Interviewer: The target is a GatB/YqeY domain-containing protein from Desulfovibrionaceae: MSLIEQIDKDYITAYKAKDAVKKTVLRHLKTAIKNRMVDLKEETLSDDDVLDLVSKQIKQRKDSIEQYESAGRPELAETEAIEIKALAGYMPPELSTEELEAAVDKAIADIGASKMQDMGKVMQAIMAAHKGQVDGKALSSLVRSRLS

The starting antibody Fv is: VH: EVQLQQSGPELVQPGASVKISCKTSGYFTTLFGMHWVKQSHGKSLEWIGGIFPRSGITSYKQSFKDKATLTVDKSSSTAYMELNSLTSEDSAVYYCATLAIFYWGQGTLVTVSA VL: DILLTQSPAILSVSPGERVSFSCRASQSVDNRLHWFQQRINGSPRLLIEYASSLGSGIPSRFSGSGSGTDFTLTINSVESEDIADYYCQQSQSEPRTFGSGTKLEIK

This is the structural model for those sequences.
């Protein structure tokens, strides 16, 4: 089952369950998918294209969370976090700390990385192998610590 | 999947303090407020207060304002509640919960011996 | 503070019966009313969020209705595993408050 088919099915389920958060999130996501299909002149999207749209919507909400928290409005940030949780269900699981450390150590060994100038190669290798599974901030901190 | 793991039971003397921990795991842990709830034997649930981990902003029910102190250690994803000046009326099970997404810890029994 | 009044205090029913739990708020909580199950020695477990949305993994025999001040939790066909205490909780305003609970007994 493609992600588009899963999202369509989940929208119907959320509608029947009267799940206002999922209904709103999935309706926006369905609209973004439709708009992207029109822009690309395609009748459908690949799962990778859909994951890019989900990731973008998650990033938008993370930015809003930072704004609400800095304004002393954590209750509004929490509303955004609930929507992120609904969107995150379509993303592949994040690597655990142990999995990320192992992946970084392996990439460093495979590349032969030893200096900070190698950081970009290591990060690119991790991001390519684990698309959507890695927090970029945690990754950069870990790689920096390993190469310093 | 969010999990909330609380520290074990406490048997304490009147006038003492106790600090209960609540360790969170899962990819949402810092995005949601952590709340603490009291359940005395044979009684309903009573909200004590909450803390937003990233900002540190707290709120308390007025009756617990001078009784409970909520803190968070972000590096260990652990929330704490300290109860001071304990009396027998503080004997209860205490829960941590992410009430926005409805995950609950297993509870921590505090018994204040006379 | 928003008072939540649950009634009755105890429900005693036979397996397979339909049962309804009442929760009345002292002022409007809009749809920010949630239902929890607590089995003996257990933690509260979400059943219904936002008055009517079924919690994840919760059997479809559970349903919720209401808005504003009057809310109902319904079990369409009670099973023996449903023996528990049931609580409503409002998140409209601080302090968050809980109802006094309804105990479900199976005959």
């Amino acid at each position: 089952m493609s992600l588009i088919e899963q999202i369509d099915k989940d929208y119907i389920t959320a509608y029947k369950a009267k799940d206002a958060v999922k209904k709103t999130v999935l309706r926006h996501l369905k609209t973004a998918i439709k708009n992207r299909m029109v822009d690309l002149k395609e009748e459908t999207l690949s799962d990778d294209d859909v994951l890019d749209l989900v990731s973008k919507q998650i990033k938008q909400r993370k930015d809003s969370i930072e704004q609400y928290e800095s304004a002393g409005r954590p209750e509004l940030a929490e509303t955004e976090a609930i929507e992120i949780k609904a969107l995150a269900g379509y993303m592949p699981p994040e690597l655990s700390t142990e999995e990320l450390e192992a992946a970084v150590d392996k990439a460093i060994a495979d590349i032969g990385a030893s200096k900070m100038q190698d950081m970009g190669k290591v990060m690119q290798a991790i991001m390519a192998a684990h698309k959507g599974q890695v927090d970029g901030k945690a990754l950069s901190s870990l790689v920096r610590s390993r190469l310093s | 999947e969010v999990q909330l793991q609380q520290s074990g039971p406490e048997l304490v003397q009147p006038g003492a303090s106790v600090k209960i921990s609540c360790k969170t795991s899962g990819y949402f842990t810092t995005l949601f407020g952590m709340h603490w709830v009291k359940q005395s034997h044979g009684k309903s649930l009573e909200w004590i207060g909450g803390i937003f981990p990233r900002s540190g902003i707290t709120s308390y029910k007025q009756s617990f304002k001078d009784k409970a102190t909520l803190t968070v250690d972000k590096s260990s994803s652990t929330a704490y509640m300290e109860l001071n000046s304990l009396t027998s009326e503080d004997s209860a099970v205490y829960y941590c919960a992410t009430l926005a997404i409805f995950y609950w810890g297993q509870g921590t029994l505090v018994t204040v011996s006379a | 503070d928003i008072l939540l009044t649950q009634s009755p205090a105890i429900l005693s029913v036979s397996p397979g019966e339909r049962v309804s739990f009442s929760c009345r708020a002292s002022q409007s909580v809009d749809n920010r009313l949630h239902w929890f199950q607590q089995r003996i020695n257990g933690s509260p477990r979400l059943l219904i969020e936002y008055a009517s949305s079924l919690g994840s993994g919760i059997p479809s025999r559970f349903s919720g209705s209401g808005s504003g001040t009057d809310f109902t939790l319904t079990i369409n066909s009670v099973e023996s595993e449903d023996i528990a205490d049931y609580y409503c909780q409002q998140s409209q305003s601080e302090p968050r408050t809980f109802g006094s609970g309804t105990k479900l007994e199976i005959k």

How does it sit?

Designer: Every structure and binding outcome here is computed, with nothing measured. H: and L: mark the antibody's heavy and light chains, each numbered sequentially; target residues have no prefix.

The Fv lies mainly against helices. In CDR-H1, H:Phe28 rests on Ile84 and Ala88, H:Leu31 on Ile65 and Ala81, and H:Phe32 on Ala81 and Ile82, while the H:Gly33 backbone hydrogen-bonds to Glu78. In CDR-H2, H:Phe52 covers Pro74 and Glu78, and H:Arg54 forms a salt bridge with Glu69. This design is our baseline.

Interviewer: What does L:p.Arg32Lys do?

Designer: This CDR-L1 arginine has no steady target contact. Computed binding is about unchanged. Lysine keeps the charge and likewise finds no partner.

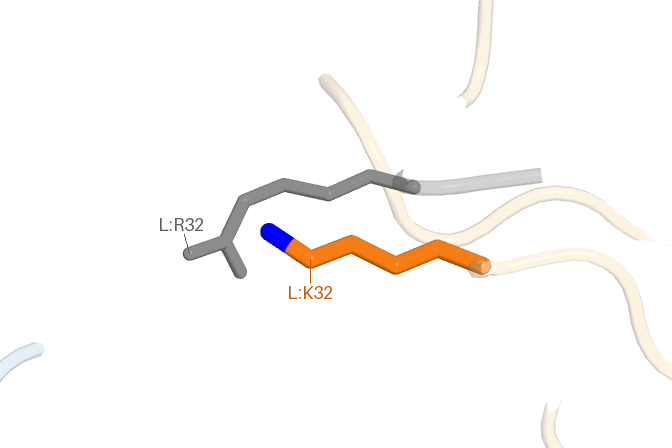
L:p.Arg32Lys, with no target residue near enough to draw; close-ups show old side chains gray, new ones orange and target residues blue. These views use one predicted model apiece and draw its polar contacts as dashes; the text goes by what most predictions agree on, which may be fewer bonds.

Interviewer: And H:p.Phe28Leu, H:p.Tyr103Ser and L:p.Ser53Tyr together?

Designer: H:Phe28 contacts Ile84 and Ala88, H:Tyr103 grazes Lys85, and L:Ser53 hydrogen-bonds to the Lys18 backbone. The mutant is a poorer predicted binder. It has no reliable pose, so the cause stays open.

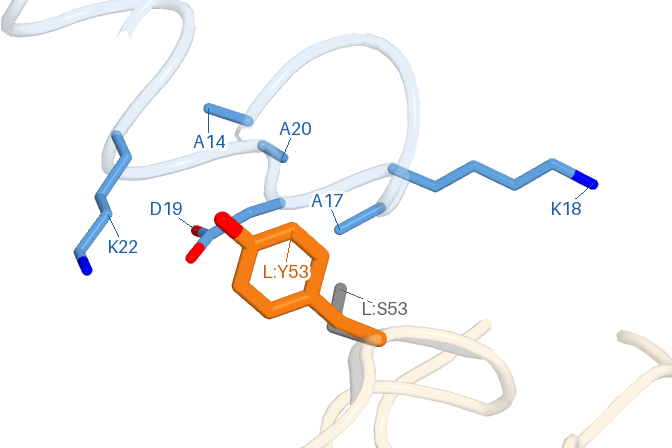
L:p.Ser53Tyr overlaid on the baseline pose, near Lys18, Asp19 and Ala20.

Interviewer: What about H:p.Phe32Ile?

Designer: The ring lies against Ala81 and Ile82. Computed binding goes down sharply. The new contacts are uncertain, but branched isoleucine probably cannot cover this nonpolar patch as a flat ring does.

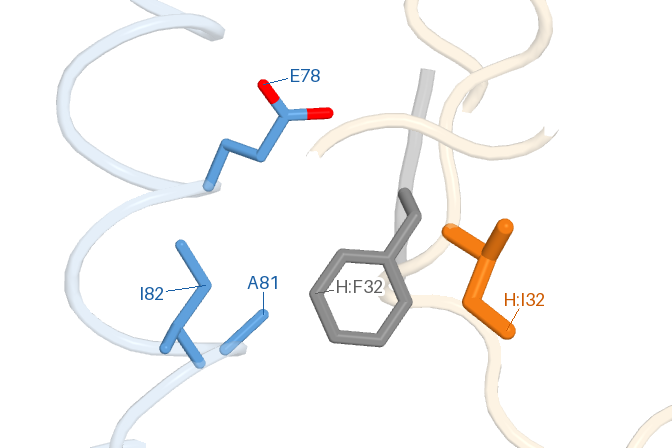
H:p.Phe32Ile overlaid on the baseline pose, beside Glu78, Ala81 and Ile82.

Interviewer: Take H:p.Phe28Trp, H:p.Phe32Arg and H:p.Ile57Tyr.

Designer: The phenylalanines cover Ala81, Ile82, Ile84 and Ala88; H:Ile57 meets Gly72 and Pro74. This is a far poorer predicted binder, without a dependable pose. Arginine's charge may suit the nonpolar patch badly, though its effect isn't isolated.

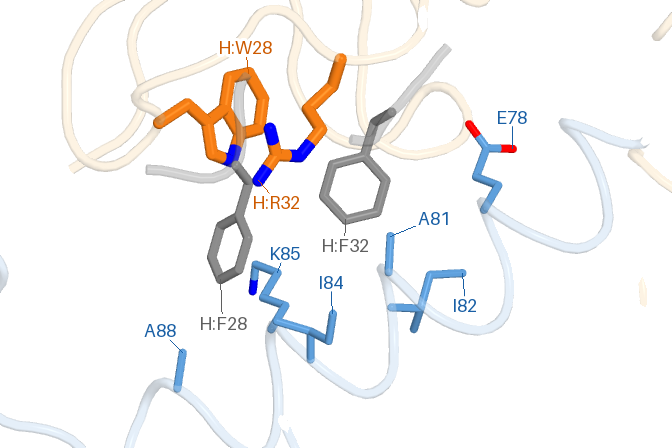
H:p.Phe32Arg and H:p.Phe28Trp overlaid on the baseline pose, near Ala81, Ile82, Ile84 and Ala88.

Interviewer: And H:p.Tyr27Trp, H:p.Phe32Leu and H:p.Ile57Leu?

Designer: H:Tyr27 brushes Glu94, H:Phe32 covers Ala81 and Ile82, and H:Ile57 meets Gly72 and Pro74. Computed binding goes far down, and placement is uncertain. Losing the H:Phe32 ring is again a suspect.

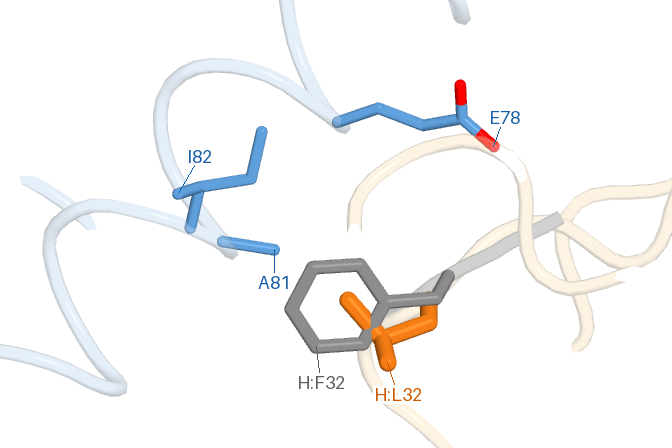
H:p.Phe32Leu with Glu78, Ala81 and Ile82.

Interviewer: How about H:p.Phe28Tyr with L:p.Arg96Ser?

Designer: H:Phe28 rests on Ile84 and Ala88, while L:Arg96 in CDR-L3 just reaches Glu78. The pair makes a poorer predicted binder. No trustworthy pose emerges to explain why.

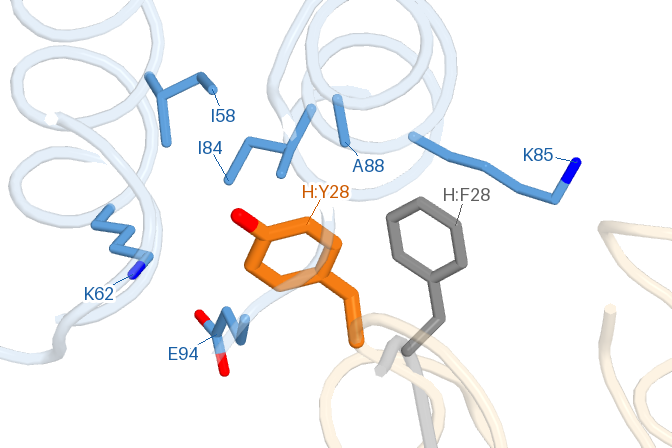
H:p.Phe28Tyr near Ile84, Lys85 and Ala88.

Interviewer: And H:p.Phe28Leu with L:p.Glu94Met?

Designer: That ring touches Ile84 and Ala88; L:Glu94 in CDR-L3 has no stable partner. Computed binding stays about level, so the baseline stands. In a shifted pose, H:Leu28 meets Lys85 and L:Met94 meets Pro74. Gains and losses may cancel.

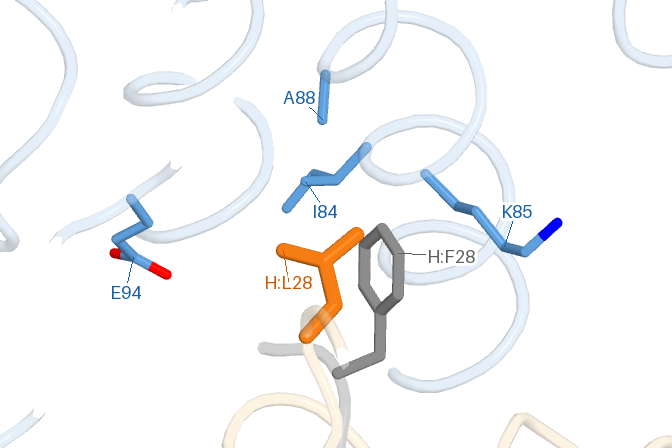
H:p.Phe28Leu near Ile84, Lys85 and Ala88.

Interviewer: What of H:p.Phe28Gly, H:p.Met34Ile and H:p.Ile101Leu?

Designer: H:Phe28 covers Ile84 and Ala88, H:Met34 has no lasting contact, and H:Ile101 in CDR-H3 leans on Lys85. Computed binding goes down steeply, leaving no convincing pose. Glycine removes a side chain and may loosen the loop, but the other substitutions could contribute.

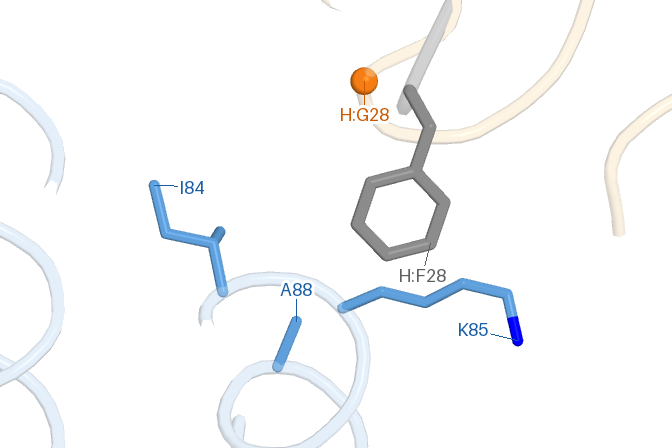
H:p.Phe28Gly overlaid on the baseline pose, by Ile84, Lys85 and Ala88.

Interviewer: And H:p.Arg54Asn with L:p.Ser53Gly?

Designer: The arginine pairs with Glu69, and the serine bonds to the Lys18 backbone. This mutant is a poorer predicted binder. Its pose is unresolved; losing either polar interaction could be responsible.

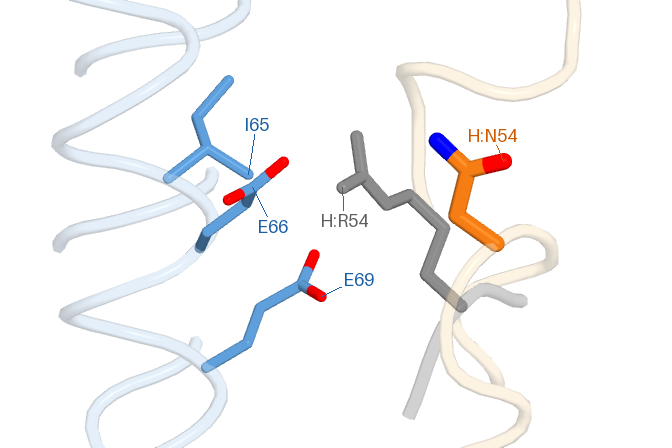
H:p.Arg54Asn with Ile65, Glu66 and Glu69.

Interviewer: Consider H:p.Phe28Leu, H:p.Ala100Lys and H:p.Tyr103Glu.

Designer: H:Phe28 contacts Ile84 and Ala88, H:Ala100 sits against Glu78, and H:Tyr103 skims Lys85. The result is a much poorer predicted binder, with no reliable placement. Lysine might be too bulky despite complementing Glu78's charge, though it isn't tested alone.

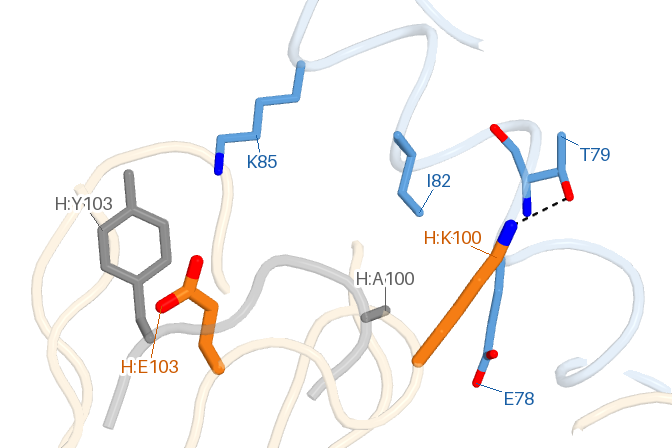
H:p.Ala100Lys and H:p.Tyr103Glu with Glu78, Thr79, Ile82 and Lys85.

Interviewer: What about H:p.Ser55Thr with L:p.Glu94Met?

Designer: H:Ser55 in CDR-H2 grazes Pro74, and L:Glu94 has no steady contact. Computed binding goes up, and both substitutions enter the baseline. H:Thr55 nestles against Glu69, hydrogen-bonding through backbone and side chain, while L:Met94 lies on Pro74 and Glu75. The pose shifts: H:His35 gains a hydrogen bond to Glu78, and H:Arg54 loses its Glu69 salt bridge. Removing a negative charge beside this acidic surface plausibly helps, as may threonine's bonds, but the credit can't be divided.

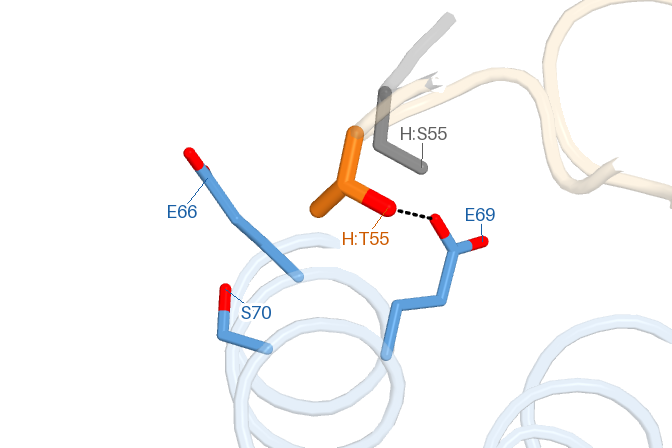
H:p.Ser55Thr near Glu66, Glu69 and Ser70, with the old binder overlaid on the new pose.

Interviewer: And H:p.Phe32Tyr, L:p.Asn31Ile and L:p.Tyr50Met?

Designer: H:Phe32 covers Ala81 and Ile82, L:Asn31 brushes Ala20, and L:Tyr50 rests on Val21. Computed binding goes down heavily. The pose moves, H:Tyr32 keeps only Ala81, L:Met50 reaches Val21 and Ile82, and H:Gly33 loses its bond to Glu78. The added hydroxyl may displace CDR-H1, though the light-chain changes could also matter.

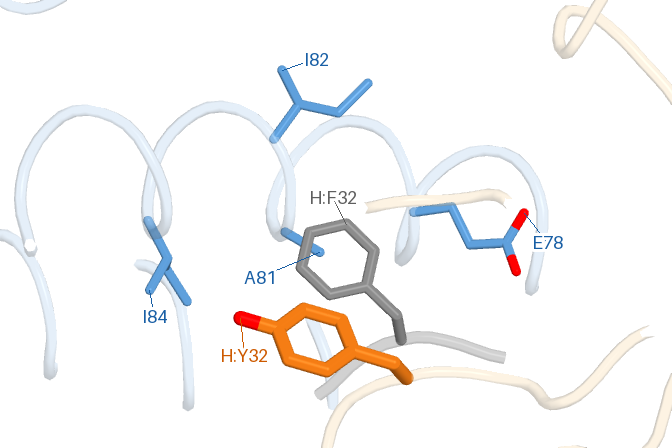
H:p.Phe32Tyr with Glu78, Ala81, Ile82 and Ile84.

Interviewer: What does H:p.Thr30Asn do?

Designer: This CDR-H1 threonine has no persistent target contact. The mutant is a comparable predicted binder and isn't kept. Asparagine finds no partner either.

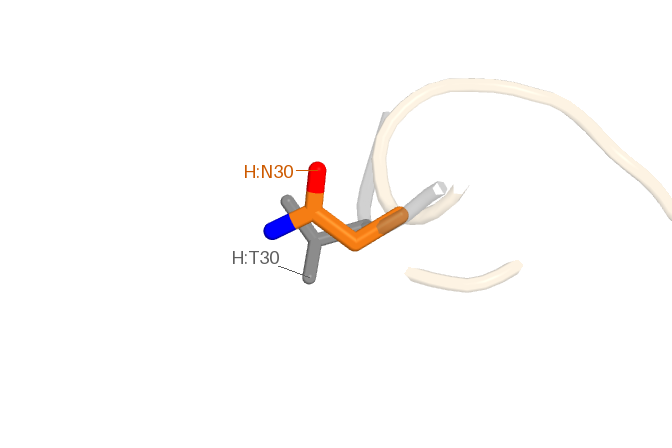
H:p.Thr30Asn, with no target residue close enough to show.

Interviewer: And H:p.Thr30Ser?

Designer: It replaces the same unengaged threonine. This gives a better predicted binder, which becomes the baseline. Serine makes no steady contact either, so the contacts don't explain the gain.

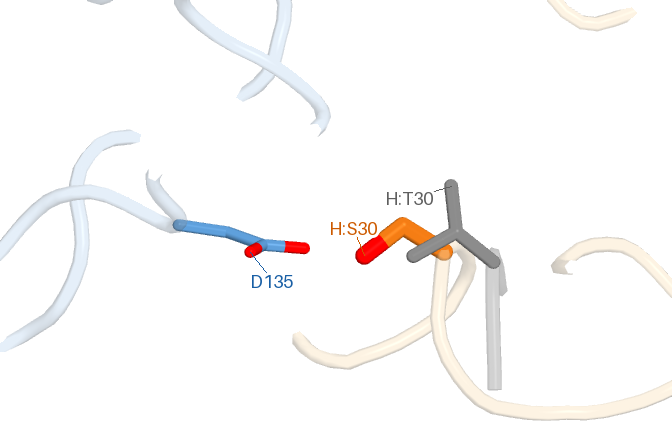
H:p.Thr30Ser with Asp135.

Interviewer: How about H:p.Phe28Met with L:p.Ser53Asn?

Designer: H:Phe28 now lies on Lys85 and Ala88, and L:Ser53 bonds to the backbones of Lys18 and Ala20. Computed binding goes down. Methionine contacts Ile84 and Ala88, while asparagine only skims Ala17 and Asp19. The cost could lie in the missing ring or the lost hydrogen bonds.

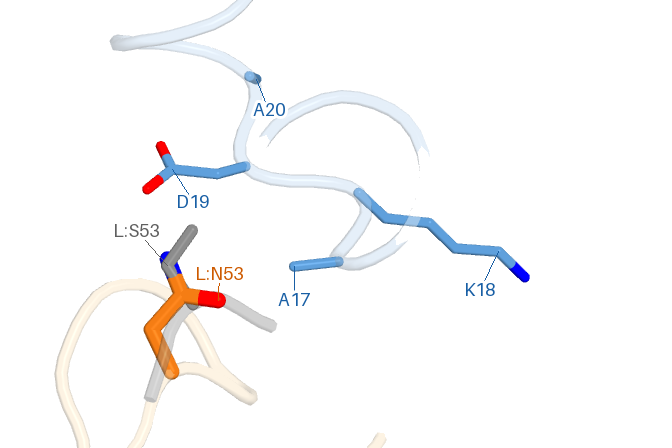
L:p.Ser53Asn with Ala17, Lys18, Asp19 and Ala20.

Interviewer: And H:p.Leu99Asp?

Designer: This CDR-H3 leucine leans against Lys85. The mutant is a poorer predicted binder. Aspartate forms a salt bridge with Lys85, but H:Thr55 loses its backbone bond to Glu69. The charge pair probably doesn't repay the lost nonpolar contact and the cost of stripping water from aspartate.

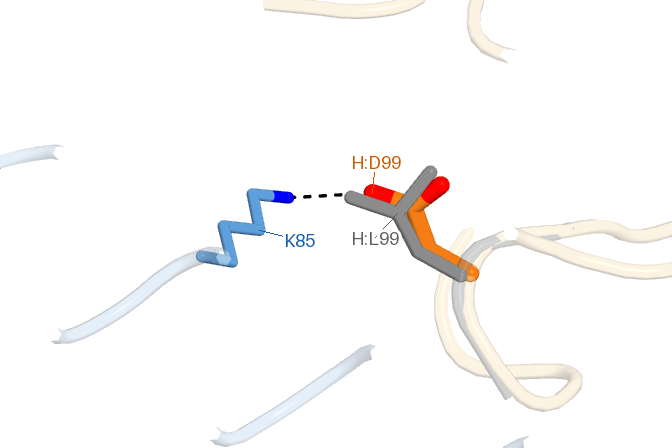
H:p.Leu99Asp with Lys85.

Interviewer: What about H:p.Ile101Leu, L:p.Arg32Lys and L:p.Arg96Tyr?

Designer: In this baseline H:Ile101 has no steady contact, L:Arg32 grazes Thr79, and L:Arg96 forms a salt bridge with Glu78. Computed binding goes up, and all three are kept. L:Tyr96 hydrogen-bonds to Glu78 and lies against Glu75. H:Leu101 remains unengaged, L:Lys32 brushes Leu76 and Thr79, and L:Ser53 loses its bonds to the target backbone. Tyrosine's combination of ring and hydroxyl is a plausible reason, though no mutant isolates it.

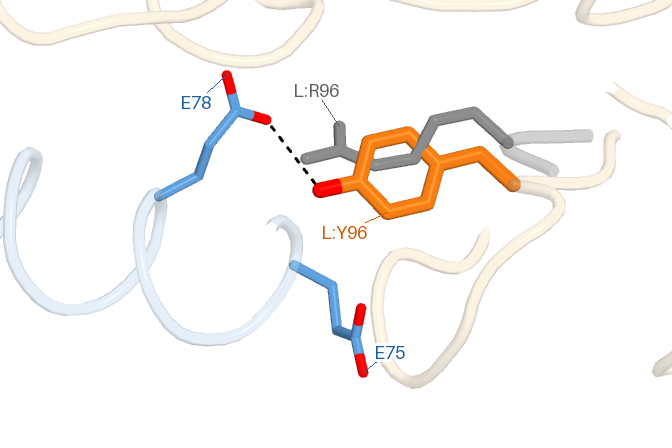
L:p.Arg96Tyr with Glu75 and Glu78.

Interviewer: Which design comes out best overall?

Designer: This one: VH: EVQLQQSGPELVQPGASVKISCKTSGYFTSLFGMHWVKQSHGKSLEWIGGIFPRTGITSYKQSFKDKATLTVDKSSSTAYMELNSLTSEDSAVYYCATLALFYWGQGTLVTVSA VL: DILLTQSPAILSVSPGERVSFSCRASQSVDNKLHWFQQRINGSPRLLIEYASSLGSGIPSRFSGSGSGTDFTLTINSVESEDIADYYCQQSQSMPYTFGSGTKLEIK

It carries H:p.Thr30Ser, H:p.Ser55Thr, H:p.Ile101Leu, L:p.Arg32Lys, L:p.Glu94Met and L:p.Arg96Tyr. It is a far better predicted binder than the start, with moderate confidence in the modelled interface.

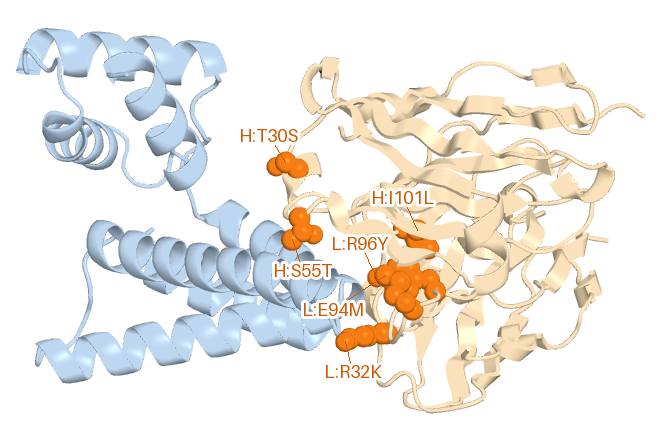
The final complex, with the target pale blue, the binder pale orange and side chains that differ from the start as orange spheres.

Interviewer: So what does this target want from a binder?

Designer: The predictions favor nonpolar cover from Ala81 to Ala88, supplied by H:Phe28, H:Leu31, H:Phe32 and H:Leu99. At the acidic patch they favor neutral hydrogen-bond donors: H:Thr55 for Glu69, and H:His35, L:Tyr96 and the H:Gly33 backbone for Glu78. H:Phe52 and L:Met94 add hydrophobic contact at Pro74, and H:Ser30 is preferred for unclear reasons.

They argue against replacing H:Phe32, even with another hydrophobic residue, and against trading H:Leu99 for an acid to gain a salt bridge. More tentatively, since the evidence comes from combined substitutions, they favor keeping H:Phe28 large and nonpolar, and H:Ala100 and L:Ser53 small.